# Side-chain replacements in a minibinder against a bacterial DUF4124 domain-containing protein

Target, a bacterial DUF4124 domain-containing protein: MRYLSLLFFGAFSAQATVYKCDTNGVVEFSQFPCADNAEALDMRPVGTALSGTPGEFRQQVDAVKRRSRFVEFQIAKLEQERTQAVDELKSEQYKLRRSFPRAEELTAIAQKIERTEQRYAERISTERATLRGLQAQVVTLERQYAQTSN

Starting binder: SFEDKFLAVATIAIKIFGKYGKESKTVKNVNKSLFKELIKVEKGKSTFSSLKKVVKKSISSIKKGKVKSKKKILSLLRKMLKVLS

Structure prediction before any mutation:
Amino acid sequence: MRYLSLLFFGAFSAQATVYKCDTNGVVEFSQFPCADNAEALDMRPVGTALSGTPGEFRQQVDAVKRRSRFVEFQIAKLEQERTQAVDELKSEQYKLRRSFPRAEELTAIAQKIERTEQRYAERISTERATLRGLQAQVVTLERQYAQTSN
Amino acid sequence: SFEDKFLAVATIAIKIFGKYGKESKTVKNVNKSLFKELIKVEKGKSTFSSLKKVVKKSISSIKKGKVKSKKKILSLLRKMLKVLS
């Protein structure tokens, strides 16, 4: 997501944005600004490269699960935005049809609706791919944890 | 934490949108106001207190409206209110 809302906290572009927060030398990574000095990062999904104590491992899994829930929210936000944008254009199209339109005006609004739907479909598809990656990452981590707990 | 509370509320809103979002104009309007406020909270431009007020308003709107799945939607909205308490 490009990322109009990046001044504070939020998911951005095809990759979710992670904030690095440093509190007295303790570093935390979050999908939200977790401190006044939060630093926006572009980083890989958390979890597959890290190992440690059972508590640290569970914390890693929980972080990936939180990221996947945040991506679900981004998808729902995009779906809501698409619905509103398309409904507004369809309302405009309805008004145009009742006002003796030229053929090129009808073509233009129909094309605008189609382009709008396609742009949202592409953004949603990208976020769904990110979600699938995070869900696969959770499965991998949980399998690894189960193996180390034997 | 802020993140856990936000995502708990957002998850419920996603469920209402997915299951009941096309049910009526009233439900569409409730979903619109919930997501608008959730987006503001995500951006740090609003608070959980303000979101709580929007949920209360949404409950009132569902009670007053002609809504097929009224009881189920109210149950979900009340769960949101509990999270925000």

All structures and binding effects described here were computed, and none was observed experimentally.

(1) E3→G/I14→V, in the binder's first helix, was superior to the starting design by the score. I14 had packed against target E72 and F73, whereas the smaller V14 kept only F73. Position 3 traded a faint contact with target R66 for equally faint ones with Q31 and F32. The binder shifted, bringing its F17 against target A76, so trimming side chains may have allowed a better seating. This became the working design.

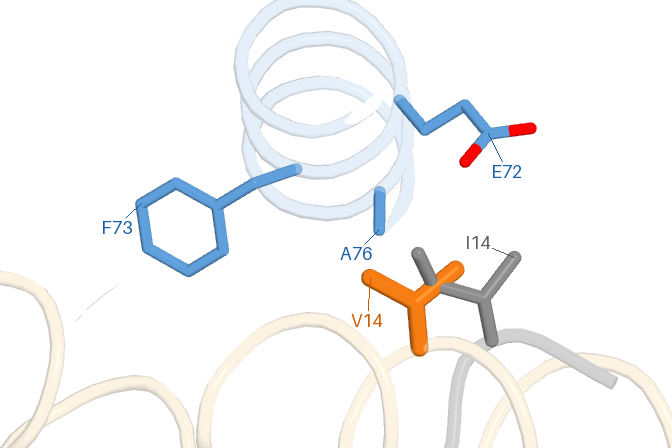
I14→V near target E72, F73 and A76, with the old side chain gray, the new one orange and target residues blue. Throughout, dashed lines are the polar contacts of just the one model drawn; the text follows the consensus of the predictions, so the two can differ.

(2) F17→Y/I39→V was predicted to be beneficial. In the first helix, Y17 preserved phenylalanine's packing against target A76, E79 and Q80 and added a hydrogen bond to E79. In the second, V39 lay against target K77 just as isoleucine had. Tyrosine's hydroxyl, a good partner for a carboxylate, was the likelier source of the gain, though it was not tested alone. Both replacements were carried forward.

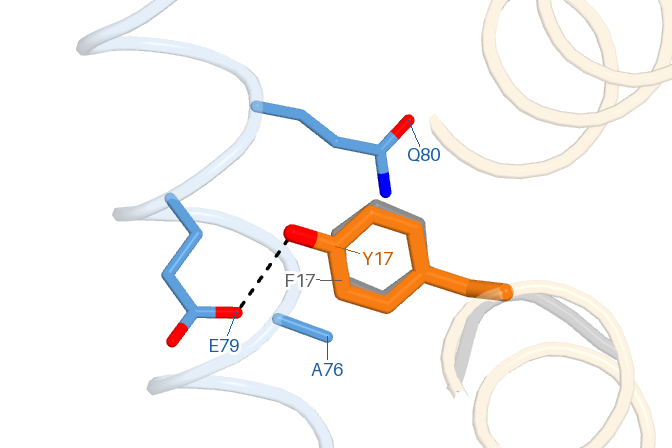
F17→Y near target A76, E79 and Q80, with the old binder overlaid on the new pose.

(3) L7→S/Y17→R/N31→H was far inferior to the working design by the score. No reliable binding arrangement emerged. Binder L7, in the first helix, had lain against target F32, R66, R69 and F70, a surface of rings and long arginine stems that serine could hardly cover. Arginine also removed the ring at 17, while N31 had only grazed target Q80. Either of the first two changes could have been responsible.

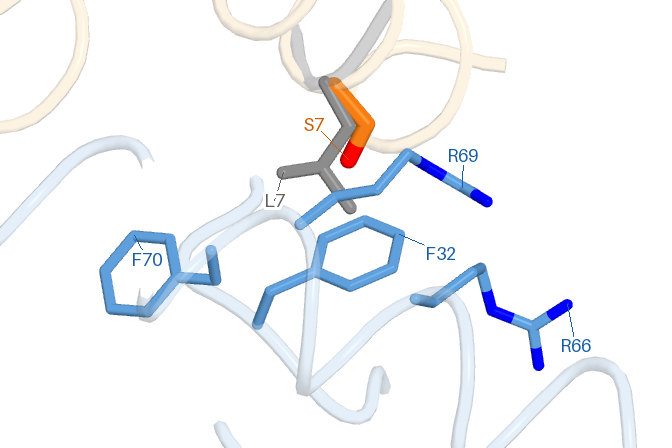
L7→S laid onto the earlier pose, near target F32, R66, R69 and F70.

(4) D4→E/F35→K was predicted to be strongly deleterious, and the binder could not be placed with confidence. Its D4 had been peripheral, brushing target F32 and R66. Its F35, however, had reached from the second helix to target F73, A76, K77 and Q80. Substituting a positive charge for that broad ring, next to the target's own K77, probably did most of the damage.

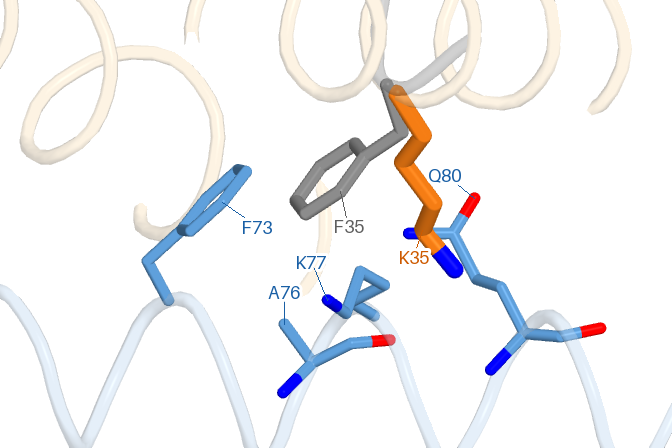
F35→K laid onto the earlier pose, near target F73, A76, K77 and Q80.

(5) By the score, F2→M/Y17→K/F48→L was markedly inferior. The model found no dependable pose. Binder F2 had rested on target P33, C34 and A35, while F48, in the third helix, had no consistent target contact and may have supported the fold. Lysine at 17 could in principle pair with target E79, but lacked tyrosine's flat packing face. With three rings removed together, the cause remained open.

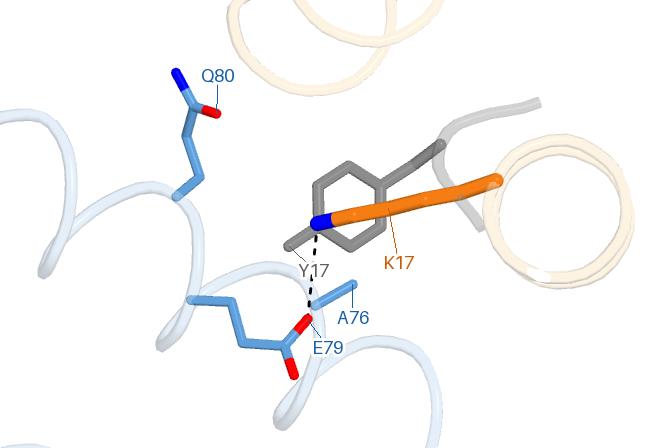
Y17→K near target A76, E79 and Q80.

(6) L7→F/V14→A was predicted to be highly deleterious, leaving the binder's placement uncertain. Both positions stayed hydrophobic, so shape was the likelier problem. A rigid phenylalanine may have fitted poorly where leucine had nestled among target F32, R66, R69 and F70, and alanine may have been too short to maintain valine's contact with target F73.

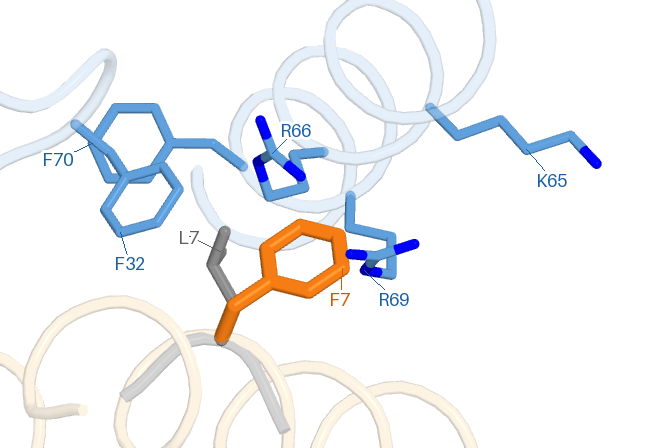
L7→F laid onto the earlier pose, near target F32, R66, R69 and F70.

(7) S1→Y/K43→H was predicted to be roughly neutral. Neither serine nor tyrosine at the binder's N-terminus engaged the target consistently. H43, at the end of the second helix, just reached target K77, where lysine had made no lasting contact. The pose moved, but these peripheral replacements apparently added little, and neither was kept.

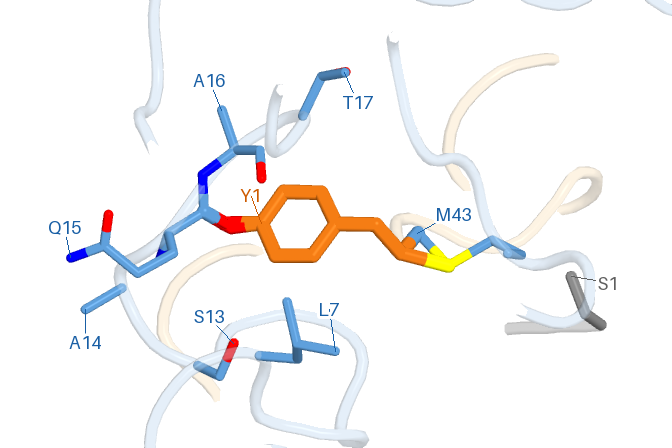
S1→Y near target S13, A14, Q15 and A16, with the old binder overlaid on the new pose.

(8) L7→R/K43→Y proved far inferior by the score. No trustworthy complex was obtained. Arginine at binder position 7 would have brought a positive charge toward target R66 and R69 while giving up leucine's hydrophobic fit against F32 and F70. That seemed a better explanation than the change at 43, which had lacked a regular target partner.

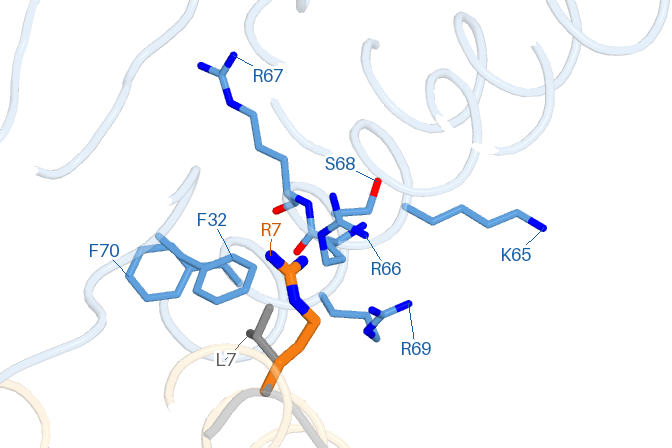
L7→R laid onto the earlier pose, near target F32, R66, R69 and F70.

(9) A large deleterious effect was predicted for A10→V/Y17→Q. Again the pose was unresolved. Binder A10, in the first helix, had sat directly against target F73, where valine's two extra methyl groups may not have fitted. Glutamine could still donate a hydrogen bond, but offered no ring to lay over target A76, E79 and Q80. The two effects could not be separated.

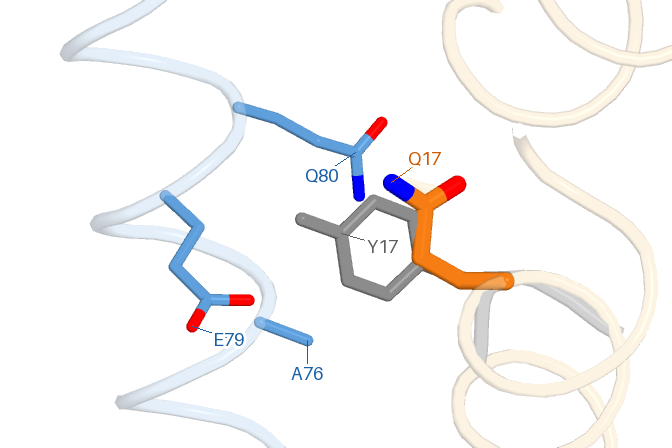
Y17→Q laid onto the earlier pose, near target A76, E79 and Q80.

(10) Y17→L/L38→I was inferior by the score, though less severely. Binder L17 still packed against target A76 and Q80, but lost both the packing and the hydrogen bond with E79. In the second helix, I38 maintained leucine's contact with target F73, while nearby binder E42 came away from target F70. The result suggested that hydrophobic bulk at 17 supplied only part of what tyrosine had offered.

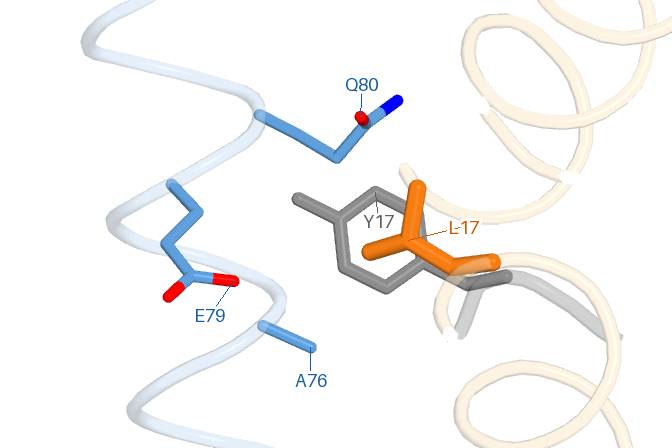
Y17→L near target A76, E79 and Q80.

(11) F2→Y/E42→D was predicted to be strongly deleterious. From the binder's second helix, E42 had formed a salt bridge with target K77 and a hydrogen bond with Q74, and had packed against P33 and F70. In the shifted pose, aspartate only skimmed F70 and Q74. It had the same charge but was one methylene shorter, so reach probably mattered. Binder Y2 also lost phenylalanine's contacts with target P33, C34 and A35, and may have shared the blame.

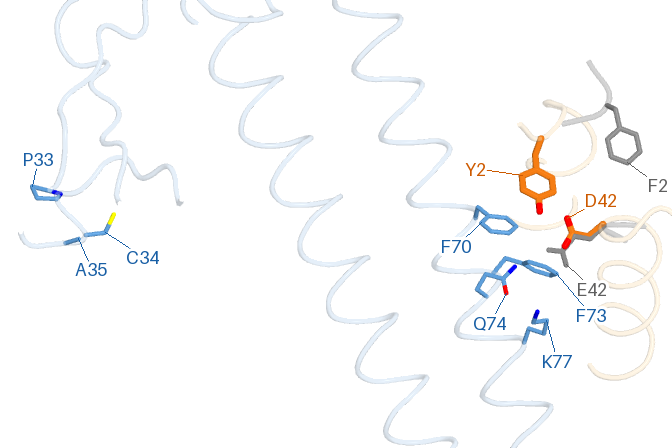
E42→D and F2→Y near target P33, C34, A35, F70, Q74 and K77.

(12) The score placed S1→D/L7→W/G44→H as greatly inferior. Binder W7 packed against target F70 and F73 but gave up leucine's contacts with F32, R66 and R69. Binder F6 and E42 both lost their packing on F70, suggesting that the bulky indole disturbed its neighbors. Position 1 remained unengaged, and H44 lost glycine's marginal contact with target D36. Replacing that loop glycine may also have strained the backbone.

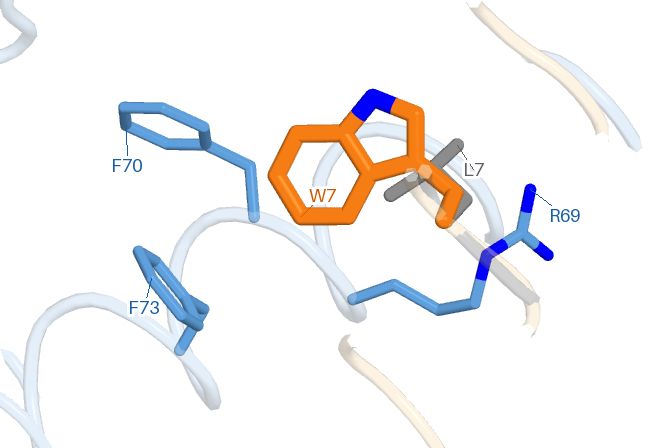
L7→W near target R69, F70 and F73, with the old binder overlaid on the new pose.

(13) F6→L/L7→N was predicted to be deleterious by a wide margin. Binder position 6 moved from target F70 and F73 to F32 and F70. N7 hydrogen-bonded to the backbone of target R66 and packed on F73, abandoning leucine's former packing. As the binder shifted, its F2 and E42 met target F32 and its A10 met F70, but Y17 lost A76 and E79, hydrogen bond included. New contacts near one end of the helix apparently could not repay losses farther along it.

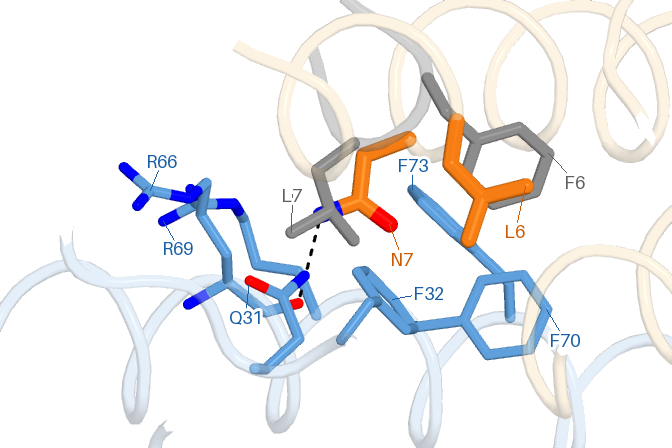
L7→N and F6→L near target F32, R66, R69, F70 and F73.

(14) G3→W/F35→N/G44→H was far inferior by the score, with no credible placement of the binder. Its G3 had lain close to target F32, P33 and C34, perhaps leaving little room for tryptophan, and its G44 had lightly touched target D36. A small, polar asparagine at 35 was unlikely to reproduce the ring's packing on target F73, A76, K77 and Q80. Any of the three might have contributed.

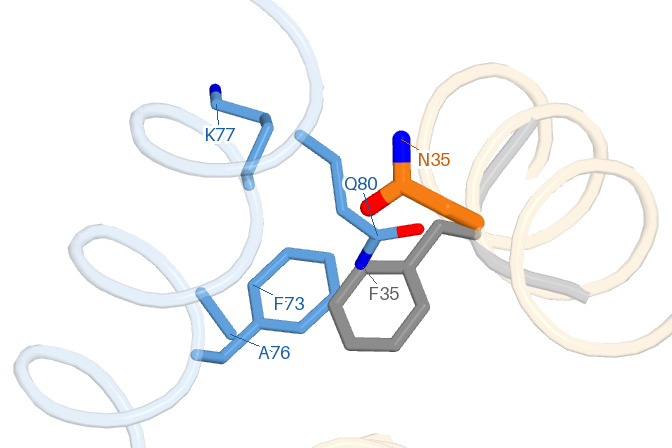
F35→N laid onto the earlier pose, near target F73, A76, K77 and Q80.

(15) For D4→V/F35→S, the prediction was severely deleterious. The complex had no well-defined arrangement. Binder D4 had made only glancing contacts with target F32 and R66, whereas serine at 35 would have left much of the patch around target F73 and A76 uncovered. Together with the lysine and asparagine candidates, this pointed to a need for a large hydrophobic side chain at 35, although each had included other replacements.

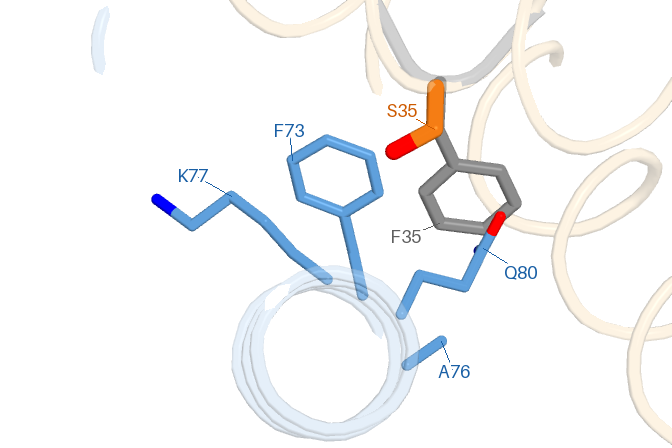
F35→S laid onto the earlier pose, near target F73, A76, K77 and Q80.

(16) N31→R/K43→R, both in the binder's second helix, was much inferior by the score. R31 only grazed target Q80, as asparagine had, and R43 made faint contacts with target A38 and A40, where lysine had made no consistent ones. These small differences did not explain so large a decline.

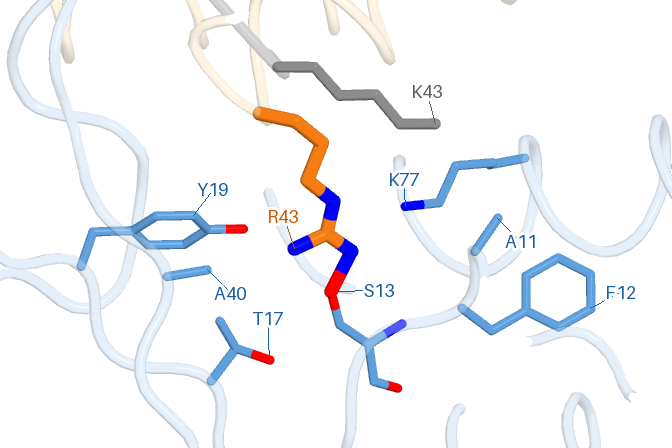
K43→R near target A40 and K77.

(17) Y17→H/N31→S/K32→A was predicted to be beneficial. Binder H17 packed against target A76 and Q80 and, although no longer packed on E79, hydrogen-bonded to both E79 and Q80. S31 turned asparagine's weak touch on Q80 into a hydrogen bond. A32 still brushed Q80 but lost lysine's slight contact with target Q84. Elsewhere, binder V14 gained packing on target A76, and binder K28 formed a salt bridge with target D87. Shorter side chains may have let the helices settle closer, but no single replacement could be credited. All three were kept.

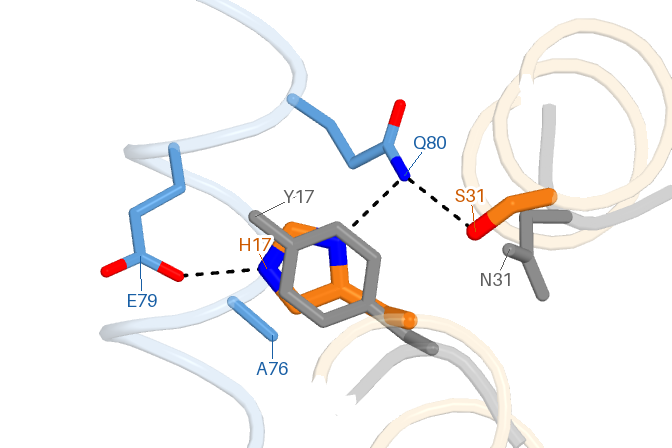
Y17→H and N31→S near target A76, E79 and Q80.

Candidate 17 was the best overall and far superior to the start by the score, with a confidently predicted interface. It carried E3→G/I14→V/F17→H/N31→S/K32→A/I39→V.

Final binder: SFGDKFLAVATIAVKIHGKYGKESKTVKNVSASLFKELVKVEKGKSTFSSLKKVVKKSISSIKKGKVKSKKKILSLLRKMLKVLS

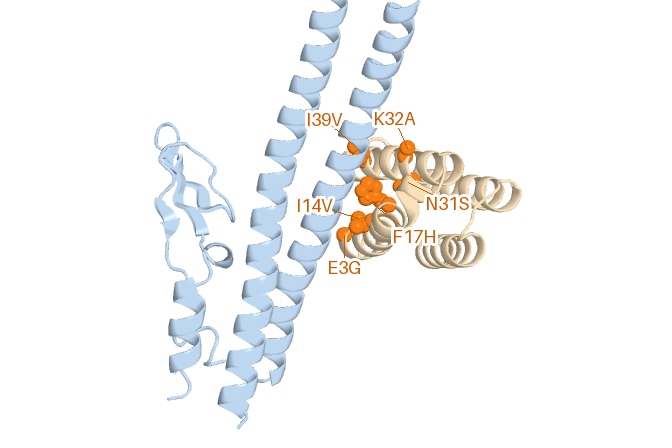
The final complex, with the target pale blue, the binder pale orange and side chains that differ from the start as orange spheres.

The predictions favored a binder that surrounded target F73 with hydrophobic side chains from two helices: F6, a small A10, a compact V14, a broad F35 and L38. Binder V39 sufficed against target K77. At binder position 7 they favored leucine against target R66, R69 and F70, since every candidate with a smaller, polar, charged or aromatic residue there fared far worse.

Around this core, the preferred binder residues were a hydrogen-bonding ring at 17 (histidine or tyrosine) for the target's E79 and Q80 patch, serine at 31 for Q80, lysine at 28 for D87, and a full-length glutamate at 42 for Q74 and K77. The predictions argued against polar or charged residues at 35, loss of the ring at 17, extra bulk at 10 and shortening at 42, with the caution that all these preferences were inferred from combined replacements.